Biochemist: The target is the transcriptional regulator MraZ from Coriobacteriaceae: MLTGTYDRNLDAKGRLSLPAPLRKELDEHVYVLPAPDVEALYVFSSDEYKNWVMGLFEVRGGFNPRGREDQELMRKINSRATRTDIDAASRIGLSEALRQKANLSREVAVIGNFDHLEIWDREVWERTQMQSEDDLSDLFFS

The starting minibinder is: SSTLAEDLALLGRMEADILAEMLRKYGGSTDPEGKRKLEQGQQNLRDFFGSLRRQTIERHARKAARANQ

Co-folded model of the target and the binder:
């Protein structure tokens, strides 16, 4: 299970050193894509990427491979995802295009979020956390 | 890599901590509407962590299946 918040700096080549607790939960490859709902990158193991994609179709009654709209959505998702190797130094390369789509600077926050990890610009992450300092218990009442 | 037991224990501690805070803030209500709202909040909490436990069990089952191939 992926948890925790870790501050990191991208190197001059745009590589991210994965925190050891998060790296231990991953295989040799990950899928990286711009998050659909926030200014961040999502990073999945191969199994969790598959589960996440199929979960997007569950509200539509499952994936219909003969359905034009389902095929278009599947293509849009997968064309935005990049399969990336984790190198021997536990680093992943983030392309300039991926960094620009998530508005990443050099300073990032790496977030373990249960079944995936997220990469946020550090200042954006810190501002988001300050604005939502509500008690976790309150989330279960509305 | 964490074990199933370790993951379930972490989820149990998280749920227990949130429940304790709910009860501290709202557990003294004598108002019927307040009591009903607290009960719904507790049910929402149980449903959320129940879903996380099921997903965690499934994840560990998939890992075990891959290891046997």
């Amino acid at each position: 299970m992926l948890t925790g918040t870790y501050d990191r700096n991208l190197d001059a080549k745009g590589r991210l050193s994965l925190p050891a607790p998060l790296r231990k939960e991953l295989d040799e490859h990950v899928y990286v894509l711009p998050a659909p709902d926030v200014e961040a990158l999502y990073v999945f193991s191969s199994d969790e990427y598959k589960n996440w994609v199929m979960g997007l179709f569950e509200v539509r009654g499952g994936f219909n491979p003969r359905g034009r709209e389902d095929q278009e959505l599947m293509r849009k998702i997968n064309s935005r995802a990049t399969r990336t190797d984790i190198d021997a130094a536990s680093r992943i390369g983030l392309s300039e295009a991926l960094r620009q789509k998530a508005n990443l600077s050099r300073e990032v926050a790496v977030i373990g979020n249960f079944d995936h990890l997220e990469i946020w610009d550090r200042e954006v992450w810190e501002r988001t956390q300050m604005q939502s300092e509500d008690d976790l218990s309150d989330l279960f009442f509305s | 890599s964490s074990t199933l037991a370790e993951d379930l224990a972490l989820l149990g501690r998280m749920e227990a901590d949130i429940l304790a805070e709910m009860l501290r803030k709202y557990g003294g209500s004598t108002d019927p509407e307040g009591k009903r709202k607290l009960e719904q909040g507790q049910q929402n909490l149980r449903d959320f962590f129940g879903s996380l436990r099921r997903q965690t069990i499934e994840r560990h089952a998939r890992k075990a299946a891959r290891a046997n191939q």

Every structure and binding outcome here is a computed prediction, with nothing measured experimentally.

Rank the binder with leucine in place of Lys37 and glycine in place of Asn44 against the starting design, our baseline.

Structural biologist: The baseline is predicted to bind far more strongly. In its second helix, Lys37 rests on target Phe141, while Asn44 touches target Phe140 and hydrogen-bonds to its backbone. The variant has no reliable pose. Glycine removes that bonding side chain and may loosen the helix, though either mutation could be responsible.

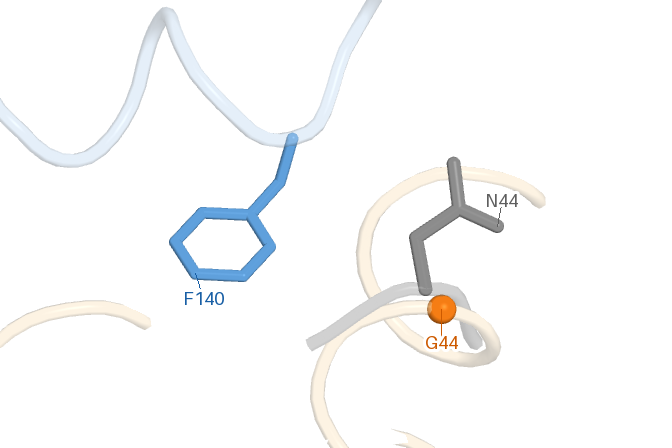
Glycine in place of Asn44 near target Phe140, overlaid on the baseline pose, with the old side chain gray, the new orange and the target blue. Only one of the repeated predictions is pictured each time, with dashes for its possible hydrogen bonds; the discussion ignores those that don't recur across predictions.

Biochemist: Does the binder hold more tightly with methionine in place of Leu11 and phenylalanine in place of Leu45?

Structural biologist: No, predicted binding is much weaker. Leu11, in the first helix, meets target Met1, and Leu45 meets target Phe140. The variant cannot be placed confidently. Both replacements are hydrophobic, so I suspect shape matters.

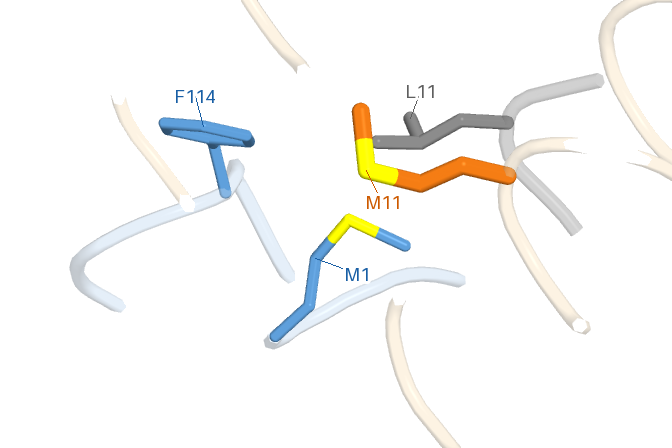
Methionine in place of Leu11, with target Met1 and Phe114.

Biochemist: Does asparagine in place of Ser1 bring stronger binding?

Structural biologist: No, predicted binding matches the baseline. Ser1, at the binder's loop-like tip, only grazes target Lys24 and Glu25. Asparagine hydrogen-bonds to the Lys24 backbone, but an exposed bond competing with water may be worth little.

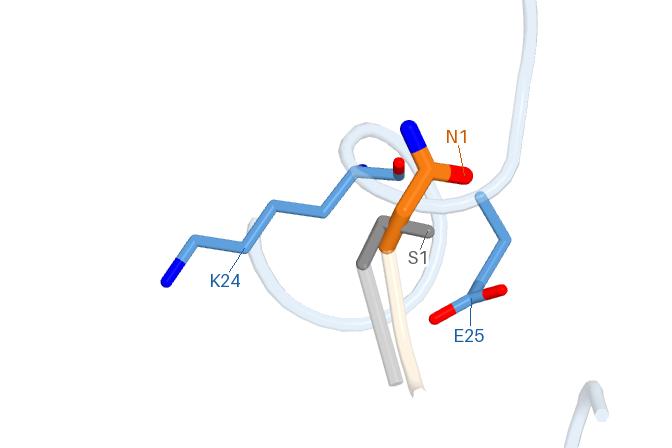
Asparagine in place of Ser1, with target Lys24 and Glu25.

Biochemist: What is your verdict on tyrosine in place of Leu45 and leucine in place of Phe48?

Structural biologist: Very unfavourable; predicted binding plunges. Both original side chains press against target Phe140, and the variant finds no convincing pose. Both aromatics tried at binder position 45 accompany large losses, suggesting crowding, but neither comes alone.

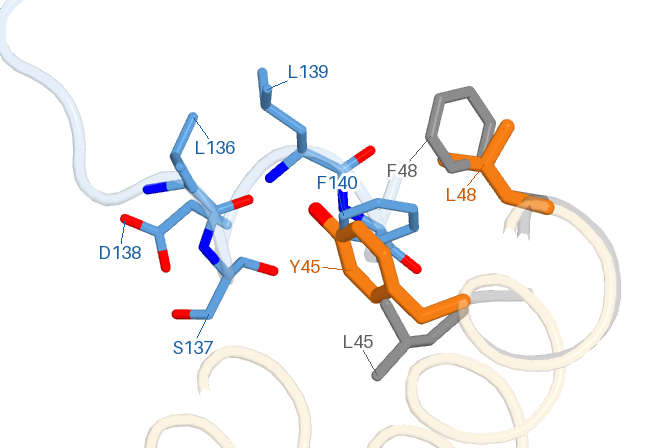
Tyrosine in place of Leu45 and leucine in place of Phe48, overlaid on the baseline pose beside target Leu136 through Phe140.

Biochemist: Is binding worse or better with tyrosine in place of Ser1 and lysine in place of Tyr26?

Structural biologist: Most likely neither, by the prediction. The new Tyr1 lies against target Glu25 and hydrogen-bonds with target Asp27 and the Lys24 backbone. Binder position 26 loses its hydrogen bond to target Asp138 but still touches Phe141. These changes may be minor, or may cancel.

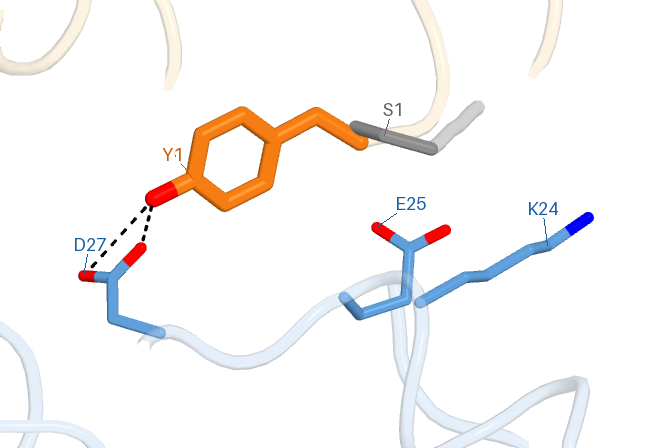
Tyrosine in place of Ser1, with target Lys24, Glu25 and Asp27.

Biochemist: How does aspartate in place of Arg62, with leucine in place of Arg66, rank against the baseline?

Structural biologist: The baseline is predicted to be stronger. Late in the second helix, Arg62 forms a salt bridge with target Glu48 and touches Asn51, while Arg66 pairs with target Asp27. Neither replacement keeps a stable contact, suggesting this acidic surface prefers positive partners.

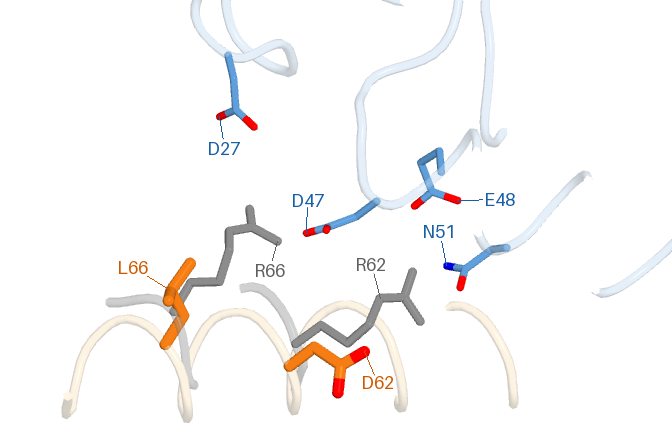
Aspartate in place of Arg62 and leucine in place of Arg66, with target Asp27, Asp47, Glu48 and Asn51.

Biochemist: Is binding tighter with lysine in place of Leu10 and asparagine in place of Lys25?

Structural biologist: No, it is computed to be weaker. Lys10 keeps leucine's contact with target Met1 and adds a hydrogen bond to Thr3. However, Asn25 trades salt bridges with target Asp135 and Asp138 for hydrogen bonds to Asp135 and Ser137. Binder Arg62 also loses its bridge to target Glu48. The missing charge pairs plausibly outweigh the gains.

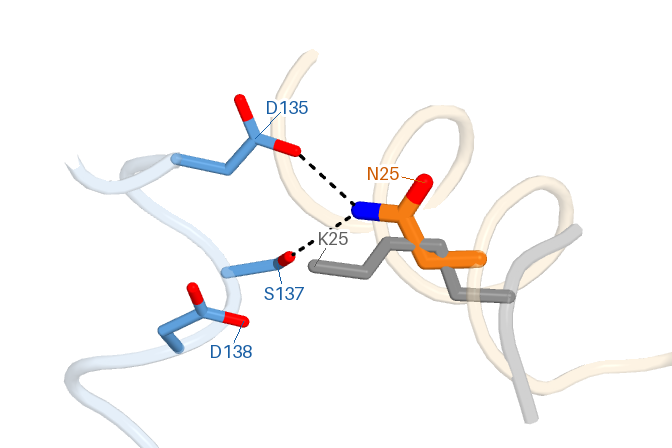
Asparagine in place of Lys25, with target Asp135, Ser137 and Asp138.

Biochemist: Do lysine in place of Glu21 and glutamate in place of Leu52 strengthen binding?

Structural biologist: No, predicted binding weakens sharply. Glu21 touches target Ser137 and sits by the like-charged Asp135, so lysine looks sensible. But Leu52 covers target Phe114, where a carboxylate would be costly to bury. That may dominate, though with no dependable pose I cannot separate the mutations.

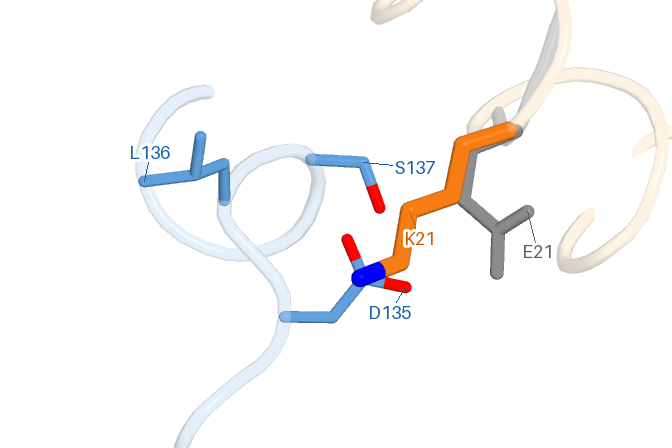
Lysine in place of Glu21, overlaid on the baseline pose near target Asp135, Leu136 and Ser137.

Biochemist: And your verdict on leucine in place of Met22?

Structural biologist: Unfavourable; modelled binding goes down. From the first helix, methionine reaches target Phe140 and Phe141, whereas leucine touches Ser137 and Phe141. Its branched shape may fit this spot less well.

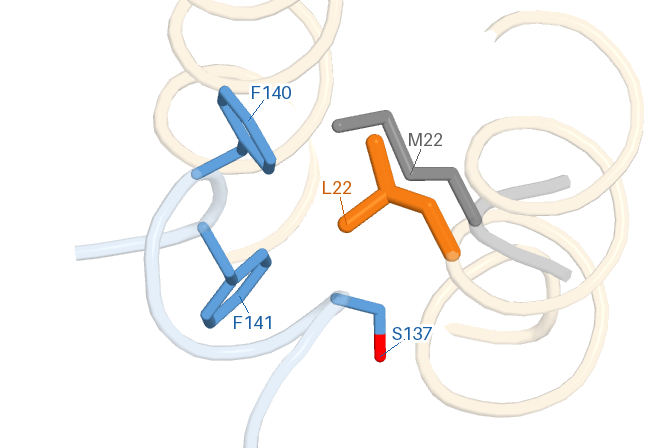
Leucine in place of Met22, with target Ser137, Phe140 and Phe141.

Biochemist: Does binding get worse or better with asparagine in place of Ser1 and phenylalanine in place of Tyr26?

Structural biologist: Probably neither, in the model. Asn1 makes a backbone hydrogen bond with target Lys24. Phe26 stays on target Phe141 but lacks the hydroxyl that bonds to Asp138, and binder Lys37 slips off Phe141. Again, that hydroxyl seems dispensable.

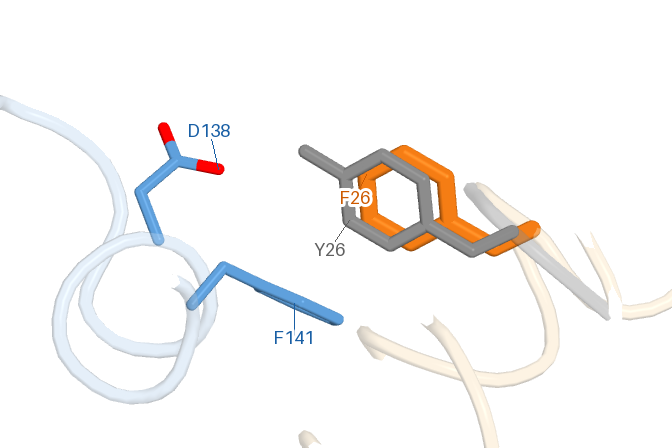
Phenylalanine in place of Tyr26, with target Asp138 and Phe141.

Biochemist: Which binds more strongly, the baseline or serine in place of Arg59?

Structural biologist: The variant is predicted to be stronger, and becomes the baseline. Arginine lies against target Glu48 without forming a salt bridge. Serine hydrogen-bonds to it, and binder Arg62 gains a hydrogen bond to target Asn51. A small polar group apparently fits better here.

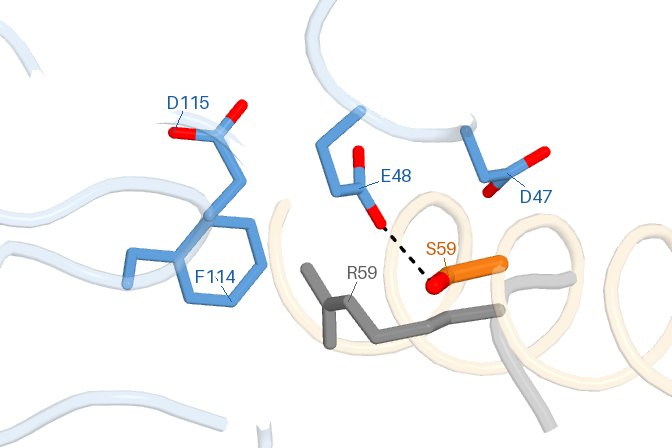
Serine in place of Arg59, with target Asp47, Glu48, Phe114 and Asp115.

Biochemist: Does arginine in place of Gln55 bind more tightly than this baseline?

Structural biologist: No, predicted binding is essentially unchanged, so glutamine stays. Arginine keeps the contact with target Phe114 and adds a salt bridge to Asp115, perhaps only repaying the cost of shedding water.

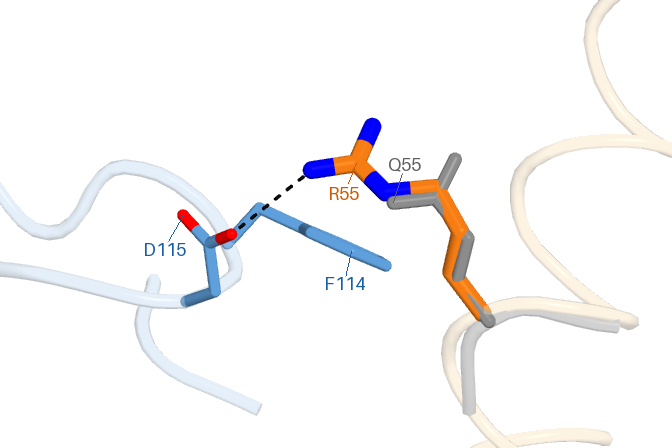
Arginine in place of Gln55, with target Phe114 and Asp115.

Biochemist: Does stronger binding come from arginine in place of Ser1 and valine in place of Met22?

Structural biologist: No, computed binding stays level. Arg1 uses its backbone to hydrogen-bond with target Lys24 and Glu25. Methionine touches only target Phe141 in this baseline; valine meets Ser137 instead, and binder Ile18 loses Ser137. The contacts don't explain why valine is tolerated when leucine is not, though Arg1 might compensate.

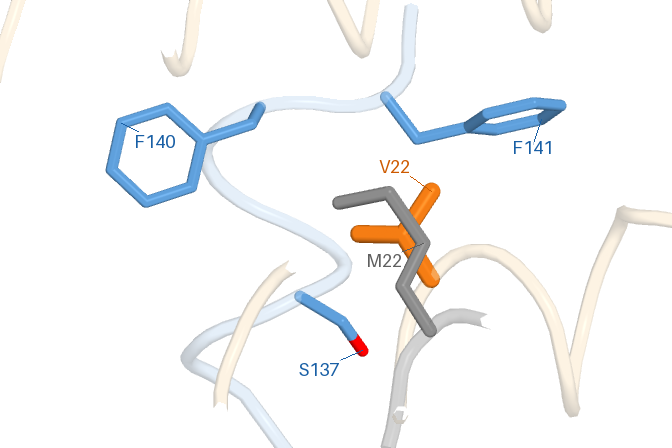
Valine in place of Met22, with target Ser137, Phe140 and Phe141.

Biochemist: How do you judge alanine in place of Gly41 together with arginine in place of Gln55?

Structural biologist: Favourably; predicted binding goes up, and both join the baseline. Glycine hardly reaches target Phe140 and Phe141, while alanine's methyl nestles against both. Arg55 again pairs with target Asp115, and binder Arg62 loses its hydrogen bond to target Asn51. Since Arg55 alone is neutral, alanine probably supplies the gain, filling a gap and perhaps steadying the helix.

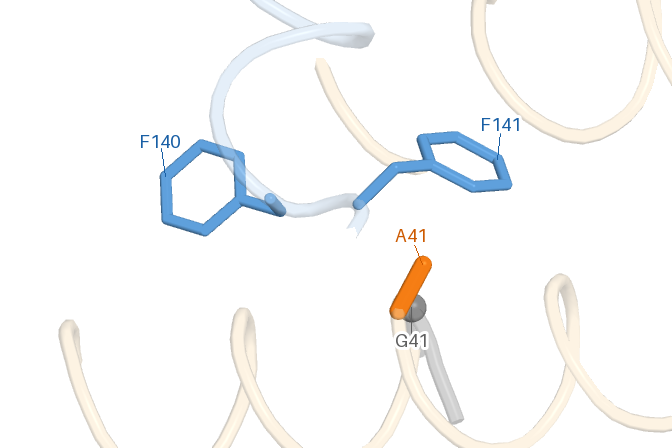
Alanine in place of Gly41, with target Phe140 and Phe141.

Biochemist: Is binding worse or better with alanine in place of Gly34 and aspartate in place of Ser51?

Structural biologist: Better, the prediction suggests, and both are carried forward. Neither position holds a lasting target contact before or after, although binder Lys25 gains a hydrogen bond to target Ser137. Direct contacts don't explain it; a steadier second helix is one possibility.

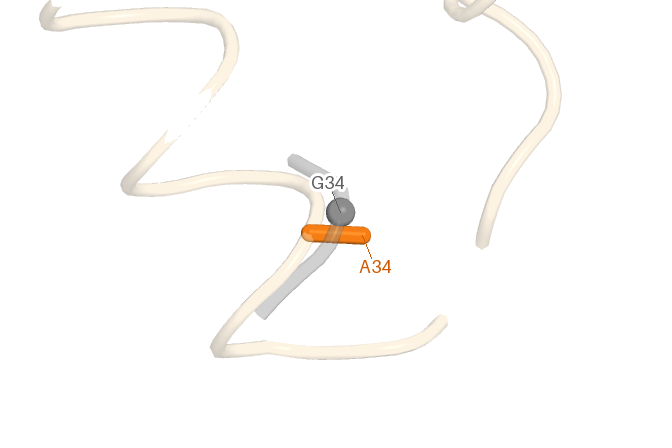
Alanine in place of Gly34, with no target residue close enough to show.

Biochemist: Rank serine in place of Met22 against that baseline.

Structural biologist: The baseline is far stronger in the prediction. Its methionine spans target Phe140 and Phe141, and the serine variant has no trustworthy pose. A small polar side chain probably leaves this hydrophobic patch poorly covered.

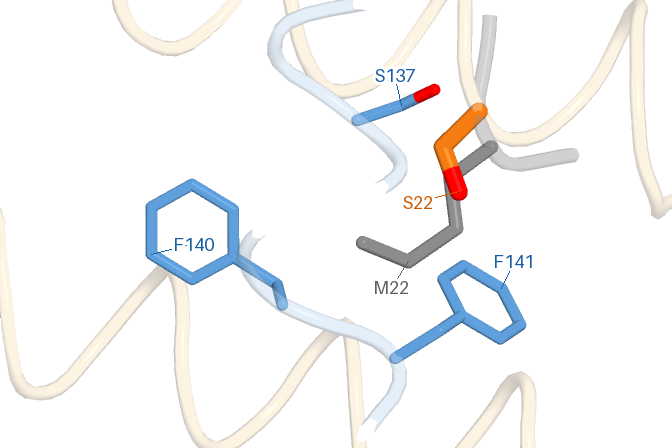
Serine in place of Met22, with target Ser137, Phe140 and Phe141.

Biochemist: Is binding tighter with glutamine in place of Lys25 and phenylalanine in place of Leu38?

Structural biologist: No, it is predicted to be far weaker. Lys25 bridges target Asp135 and Asp138 and bonds to Ser137, while Leu38 just brushes target Phe141. No credible pose emerges. Losing the charge may hurt, as in the asparagine round, but the bulky ring could also contribute.

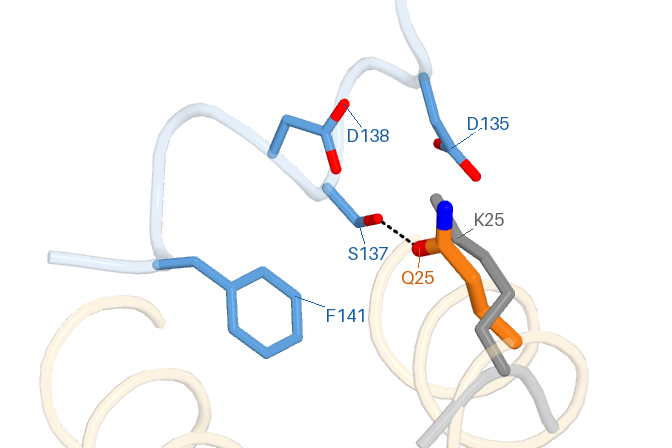
Glutamine in place of Lys25, with target Asp135, Ser137, Asp138 and Phe141.

Biochemist: Which design is best overall?

Structural biologist: The one carrying Ala34, Ala41, Asp51, Arg55 and Ser59. It has a confidently modelled interface and is predicted to bind far better than the start: SSTLAEDLALLGRMEADILAEMLRKYGGSTDPEAKRKLEQAQQNLRDFFGDLRRRTIESHARKAARANQ

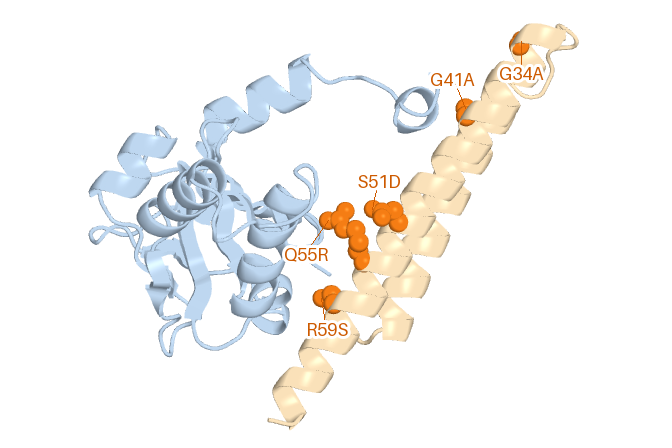
The final complex, with the target pale blue, the binder pale orange and side chains differing from the start as orange spheres.

Biochemist: So what does this target want from a binder?

Structural biologist: The predictions favour closely fitted hydrophobic side chains around target Phe140 and Phe141, supplied by binder Ile18, Met22, Ala41, Leu45 and Phe48, with Asn44 bonding to the target backbone. Binder Leu52 covers target Phe114, and Leu10 and Leu11 cover target Met1.

Nearby, they favour positive charges facing acids: binder Lys25 at target Asp135 and Asp138, and binder Arg62 at target Asp47 and Glu48. Binder position 59 does better with a small hydrogen-bonding serine, while positions 1 and 26 look permissive.

Avoid serine or leucine at binder position 22. On evidence from paired mutations, also be wary of aromatics at 45, glycine at 44, an acid at 52, and removing the positive charges at 25, 62 and 66. An extra polar contact alone is no guarantee of better predicted binding.